The target was ribosomal protein S18 acetylase RimI from Halobacteria.

Target sequence: MHVREADRDDAQAIAAVARRSWHAAYGEFLSEEAIDATVDEWYAPKTIRRHVDAAGTFLVAEAEADDAGGDPMHKRVDPESLLGFAHARYDSGVGNVVLRRIYVAPDAWGEGVGTALLGAVAHRFVDDHDRISAVVFAENGVGLSFYERHGFETVGEQTTAFGDGEHDERIVAADLAELASLGATESGRQA

Starting binder sequence: MIVAIEIREEPDEENEGVYIVYVRVIKRDEDTGELRVEEGRARYKDPSSLNFFIRMIIESLLYR

The predicted pose of the binder on its target:
């Protein structure tokens, strides 16, 4: 797998990853209707394109194409080749980088994709900033475990209205310097 | 489209020295024109943390 900057043509693939990831990660505590309504709004392709065009960092993780033998001109392009994405920016009001989104396609969970995305985000900000924060649903055990494994600690709690109810959330934070070593050691692939 | 953000604070009646900040984001749906209110709250102790919590609530209401 490799990580790169998103472009506008990734919008539909990003939306597809988001929808699958939201249902897999949040389906036990959010209704299907709330998930679908939110993804339809927040991950509409035009909304994603605006965020890709904006300041900050929007990254995607791609699967490497399989070696198709001796016919690379007819390599199958899998429209679902996107393994995950992450979106972050510095926020002067928060005083650190905010990891707005990080999602991995459920089929690719446990394969180091989230770690690679997180390390790549950190690498882009570490020269100018010290800290990164994120918000995670308190009921999202998979997400909380991911952040804890990467040295994030809870620095606050909040509650937001979402769908038909209120949901507790953790604000987690980590040092960018420690994160920048995670995905920066690519397996020798640099273009 | 965001048309207003309302912020208020109050002391936490059950925890001395703790405050609660409430944030309401009022949005207009660009396709239907309907208004929606989304809101969140956070508890904090250190007054210098107020802006941090306001901003993190807003991030959660607008991005995931």
């Amino acid at each position: 797998m490799h990580v790169r900057e998103a472009d506008r043509d990734d919008a539909q693939a990003i939306a597809a990853v988001a929808r699958r990831s939201w249902h897999a990660a949040y389906g036990e505590f959010l209704s299907e209707e709330a998930i679908d309504a939110t993804v339809d709004e927040w991950y509409a392709p035009k909304t994603i394109r605006r965020h890709v065009d904006a300041a900050g960092t929007f990254l995607v993780a791609e699967a490497e194409a399989d070696d198709a033998g001796g016919d690379p001109m007819h390599k199958r392009v899998d429209p679902e080749s996107l393994l995950g994405f992450a979106h972050a920016r510095y926020d002067s009001g928060v005083g650190n980088v905010v990891l707005r989104r990080i999602y991995v396609a459920p089929d690719a969970w446990g394969e180091g994709v989230g770690t690679a995305l997180l390390g790549a985000v950190a690498h882009r900000f570490v020269d100018d900033h010290d800290r990164i924060s994120a918000v995670v649903f308190a009921e999202n055990g998979v997400g909380l475990s991911f952040y804890e494994r990467h040295g994030f600690e809870t620095v606050g709690e909040q509650t937001t209205a979402f769908g038909d109810g209120e949901h507790d959330e953790r604000i987690v934070a980590a040092d960018l310097a420690e994160l920048a070593s995670l995905g920066a050691t690519e397996s020798g692939r640099q273009a | 489209m965001i048309v207003a953000i309302e912020i208020r604070e109050e002391p936490d009646e059950e925890n001395e020295g703790v405050y609660i900040v409430y944030v309401r984001v009022i949005k207009r749906d660009e396709d239907t024109g309907e208004l929606r209110v989304e809101e969140g709250r956070a508890r904090y102790k250190d007054p210098s943390s107020l802006n941090f919590f306001i901003r993190m609530i807003i991030e959660s209401l607008l991005y995931r």

All structures and binding outcomes here are computed predictions, with no measurements behind them.

## Design 1: I57V, L62G, Y63E

The substitutions I57V, L62G and Y63E together lowered predicted affinity relative to the starting binder. Binder Y63 had rested against target H51 and R100, whereas glutamate made only a backbone hydrogen bond with R100. V57 stayed against target Q158 without the former hydrogen bond, and G62 gave up light contact with target W42 and R101. New polar contacts elsewhere apparently did not repay the lost packing.

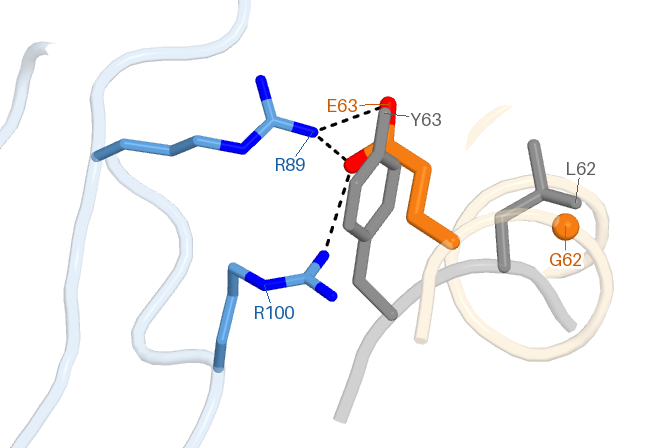
Y63E and L62G near target R89 and R100, with the old binder laid onto the new pose, old side chains gray, new ones orange and target residues blue. Dashes in these pictures mark polar contacts in a single prediction; the description keeps to bonds found in a majority of the models.

## Design 2: A42L, R43K, L61I

Combining A42L, R43K and L61I left the ranking about the same, and the starting binder was kept. In the binder's third strand, L42 only grazed target E157 and Q158, while K43 brushed E157 as arginine had. In the helix, I61 loosened contact with target T160, but binder I57 now reached that residue, perhaps compensating.

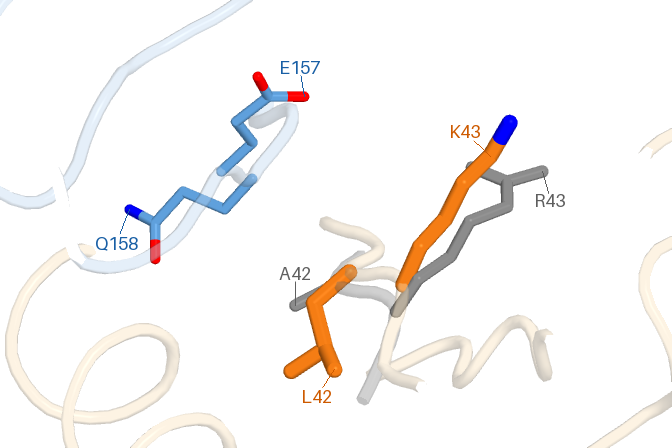
A42L and R43K beside target E157 and Q158.

## Design 3: Y63V

Y63V, in the binder's terminal loop, was disfavored by the calculation. Valine still met target R100 but no longer reached target H51, and binder I57 lost its backbone hydrogen bond to target Q158. A short, branched side chain probably could not span the surface covered by the ring.

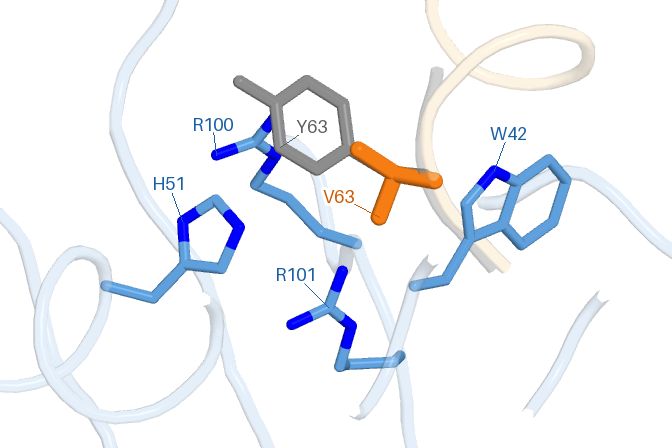
Y63V among target W42, H51, R100 and R101.

## Design 4: Y63F

Y63F was predicted to be harmless, though it was not carried forward. Phenylalanine preserved the contacts with target H51 and R100 and added H87. Set beside the valine result, this suggested that the aromatic ring mattered and its hydroxyl was dispensable.

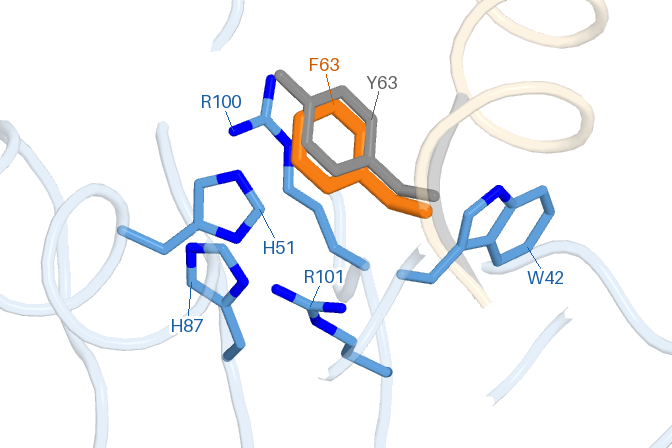
Y63F with target H51, H87 and R100 nearby.

## Design 5: E39I, A42L, R64L

With E39I, A42L and R64L, the binder was far less likely to bind, by the model. It could not be placed reliably, so only the old contacts offered clues. Binder E39 had paired backbones with target A161, and A42 had lain against target Q158. Binder R64 had nestled among target W22, W42 and F137, with hydrogen bonds to Y43, R101 and T160 and a salt bridge to E169. Losing that cation was a plausible cause, though it was never tested alone.

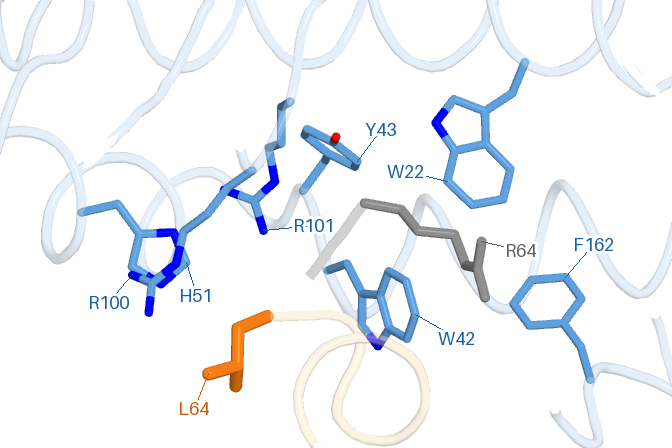
R64L, with the variant laid onto the earlier design's pose, near target W22, W42, Y43 and R101.

## Design 6: F53Q, S60P, L62V

Predicted affinity decreased sharply with F53Q, S60P and L62V, all in the binder's helix. F53 had covered target G156 and I171, which glutamine only skimmed. P60 lost serine's contact with target V135 and its hydrogen bond to E169, and V62 made no lasting contact. Proline, lacking an amide hydrogen, may also have distorted the helix, but the effects could not be separated.

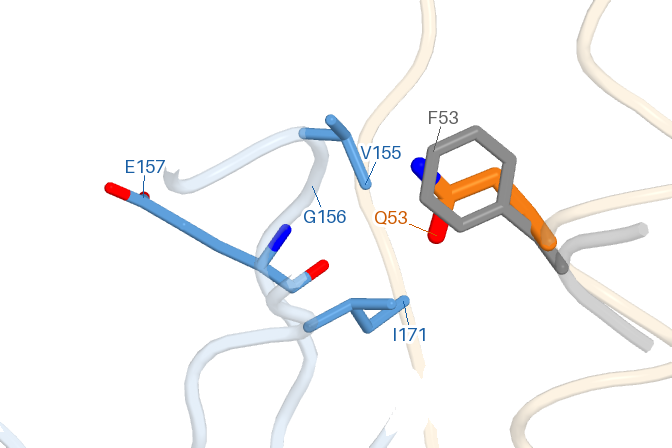
F53Q facing target V155, G156, E157 and I171.

## Design 7: K27M

K27M, in the binder's second strand, made little difference to the prediction and was not kept. Lysine's salt bridge to target E41 disappeared, and methionine found no stable partner. The bridge seemed expendable, possibly because binder R36 also paired with E41.

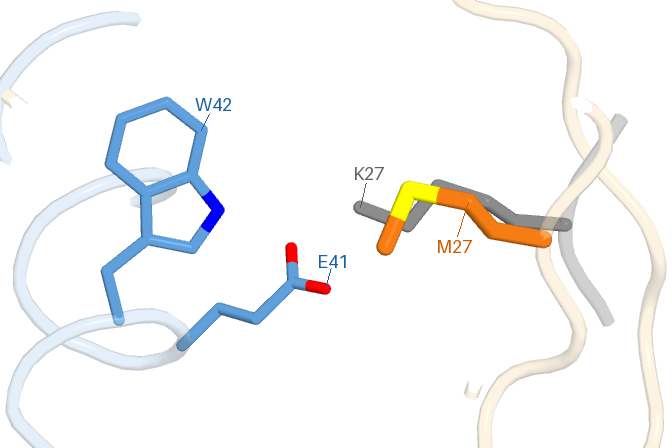
K27M near target E41 and W42.

## Design 8: N51L

The N51L design ranked lower than the starting binder. This helix asparagine had hydrogen-bonded to the backbone of target G93. Leucine's side chain could not form that bond and made no persistent contact in its place, which likely explained the decline.

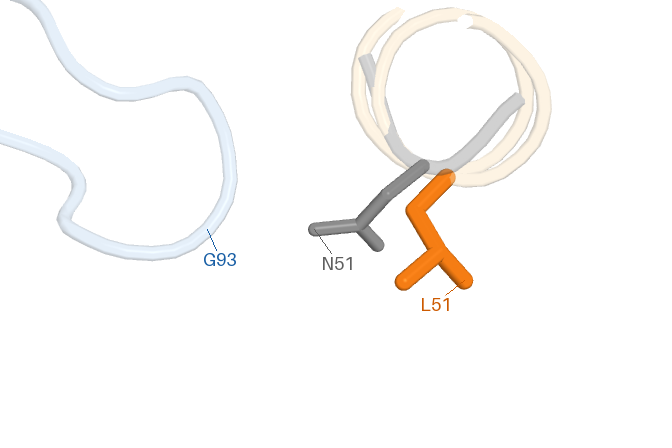
N51L next to target G93.

## Design 9: F53Y

F53Y was favored by the calculation, and this became the best design so far. Tyrosine lay against target G156 and I171 just as phenylalanine had, while binder I57 lost its backbone hydrogen bond to target Q158. A flat ring can sit close over a glycine in a strand, but both residues offered that, so the contacts did not explain the gain.

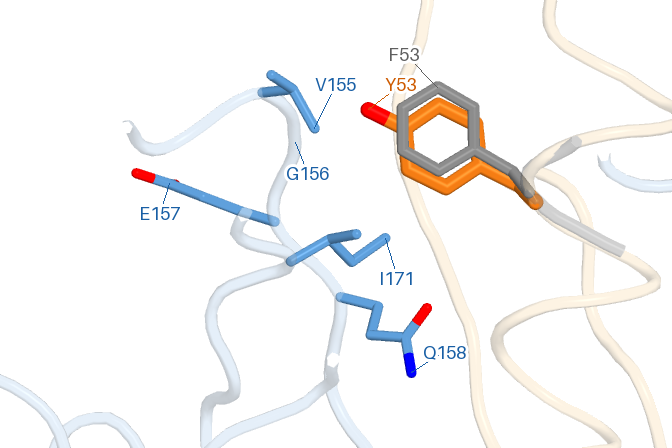
F53Y alongside target G156, E157, Q158 and I171.

## Design 10: G40L

Adding G40L to the F53Y design was predicted to be very harmful. Glycine, in the binder's third strand, had lightly touched target T159 and T160; leucine pressed against Q158 and T160. Despite new hydrogen bonds elsewhere, binder E39 lost its backbone pairing with target A161, F52 left target V94, and M56 lost its bond to target Q158. Binder E38 also came near the like-charged target E41. The added bulk probably pushed the paired strands out of position.

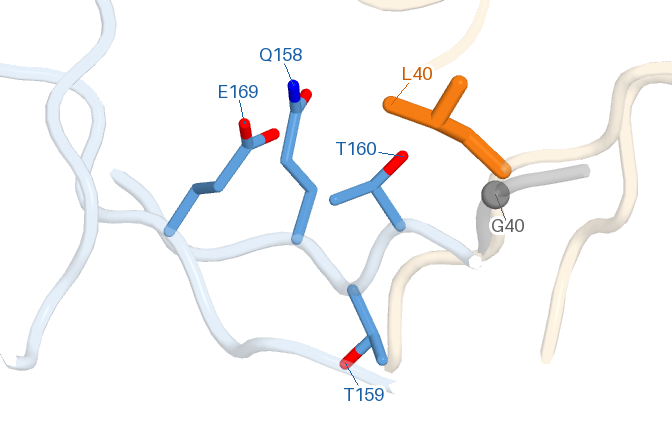
G40L beside target Q158, T159, T160 and E169.

## Design 11: R41H, Y63F, R64K

When R41H, Y63F and R64K were added to the F53Y design, predicted affinity increased, and all were carried forward. Binder H41 retained backbone pairing with target T159 but gave up the salt bridge to E166. F63 again added target H87. K64 kept the bridge to target E169, the backbone bond to Y43 and the aromatic neighbors W22, W42 and F137, now joined by F162. Lysine may have fitted well among these rings, whose faces attract cations, but no design isolated its contribution.

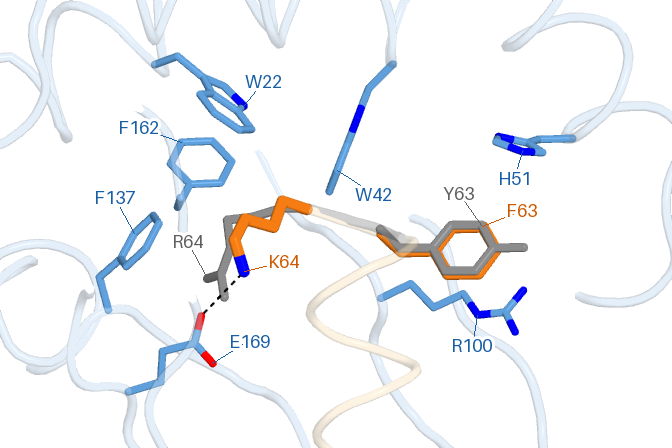
R64K and Y63F amid target W22, W42, H51, R100, F137, F162 and E169.

## Design 12: N51R

N51R ranked about level with the best design so far and was not adopted. Arginine lay against target G93 in place of asparagine's hydrogen bond. Since leucine had lost this contact altogether, maintaining some hold on G93 seemed more important than the particular bond.

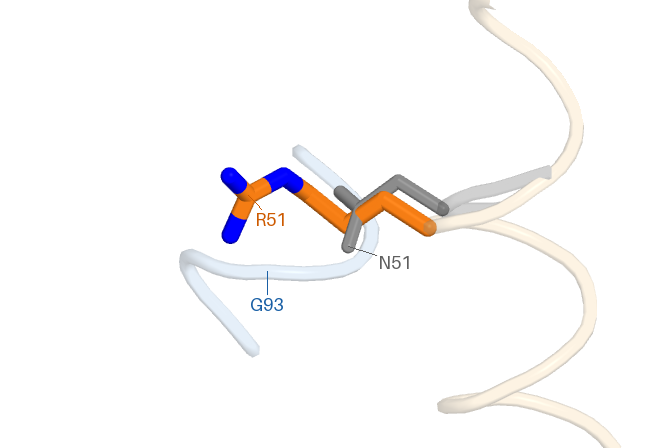
N51R adjacent to target G93.

## Design 13: E59N

The calculation was indifferent to E59N in the binder's helix, so E59 stayed. Glutamate had formed a salt bridge with target R100 while sitting near the negatively charged target D91. Asparagine kept contact with target V98 and removed both the attraction and the repulsion, which may have roughly cancelled.

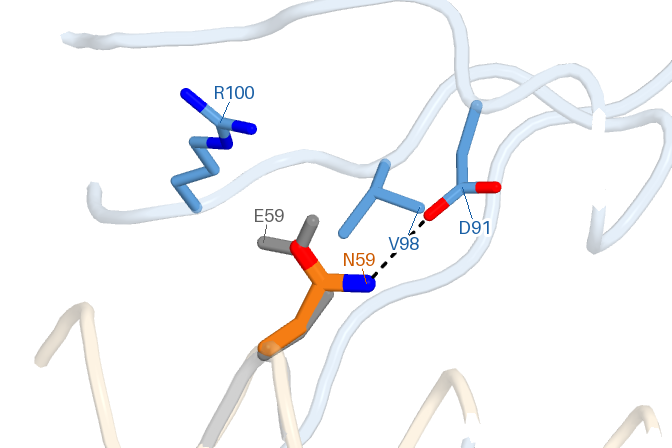
E59N with target D91, V98 and R100.

## Design 14: E59Y

E59Y left predicted affinity essentially unchanged and was also set aside. Tyrosine hydrogen-bonded to target D91 and lay across D91, V98 and R100, while binder S60 lost contact with target V135. The new interactions apparently only balanced that loss and the missing salt bridge.

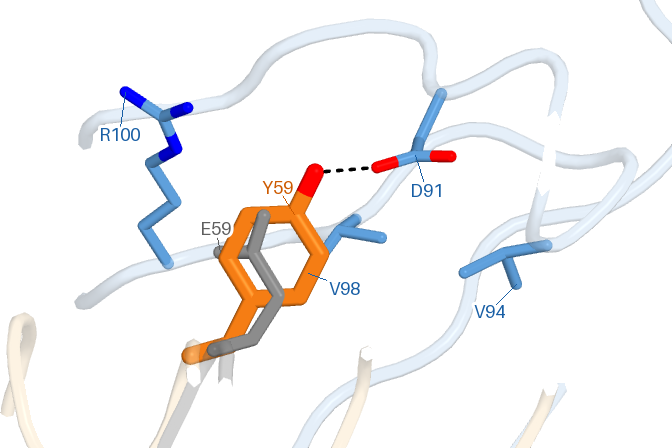
E59Y near target D91, V94, V98 and R100.

## Design 15: M1G, H41R, I57L

Together, M1G, H41R and I57L were predicted to be neutral, and the best design so far stood. Binder position 1 had no lasting target contact either way. R41 restored the salt bridge to target E166, and L57 met target Q158 as isoleucine had, although binder M56 lost its backbone bond there. Binder K27 also bridged to target E41, so added charge pairs brought no evident net benefit.

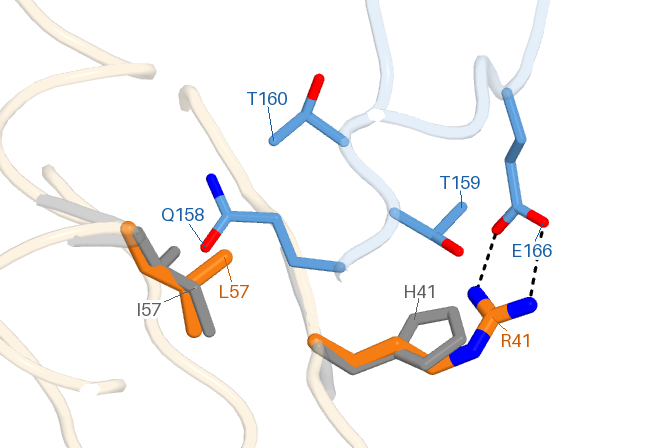
H41R and I57L by target Q158, T159, T160 and E166.

## Design 16: Y53F, I57L, F63Y

The combination of Y53F, I57L and F63Y ranked far lower than the best design so far. F53 and L57 kept their predecessors' contacts, but Y63 lost target H51 and H87 while gaining a backbone bond to R101. Binder S60 traded target V135 and E169 for Q158, and M56 lost its bond to Q158. Undoing F53Y plausibly contributed. The other exchanges had been tolerated earlier, so the size of the drop suggested that these conservative substitutions interacted.

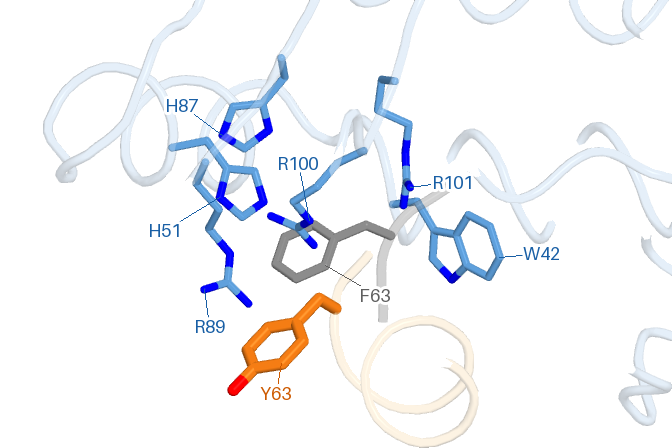
F63Y among target H51, H87, R89, R100 and R101.

## The resulting binder

Design 11 was the best overall, ranking higher than the start and differing from it by R41H, F53Y, Y63F and R64K. Its interface was predicted with confidence.

Final sequence: MIVAIEIREEPDEENEGVYIVYVRVIKRDEDTGELRVEEGHARYKDPSSLNFYIRMIIESLLFK

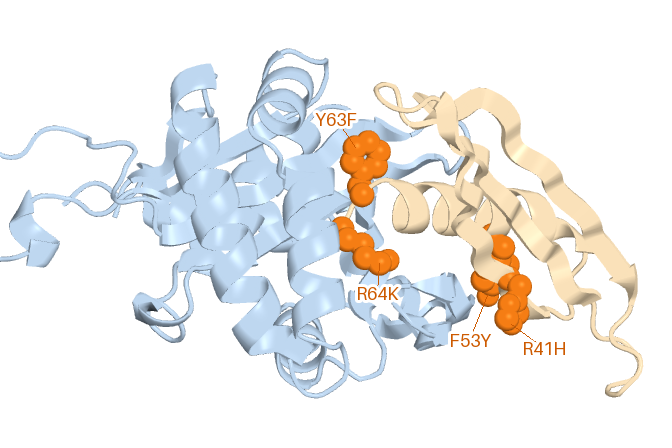
The whole final complex, with the target pale blue, the binder pale orange and side chains that differ from the start as orange spheres.

## What the predictions favored

At the binder's tail, the predictions favored a long cationic side chain at 64, set among target W22, W42, F137 and F162 and paired with E169. Position 63 did best with an aromatic ring reaching target H51 and R100.

In the helix, tyrosine was preferred at 53, over target G156 and I171, and asparagine or arginine at 51 maintained contact with target G93. Binder F52 and M56 covered target V94 and I171, and S60 hydrogen-bonded to target E169, though none was varied alone. Position 59 accepted acidic, amide and aromatic side chains.

The third strand paired its backbone at 39 and 41 with target A161 and T159, with glycine favored between them. Salt bridges from binder positions 27 and 41 appeared optional.

The calculations argued against bulk at 40, leucine at 51 and loss of the ring at 63. With less certainty, because the substitutions came in groups, they also argued against an uncharged residue at 64, glutamine at 53 and proline at 60.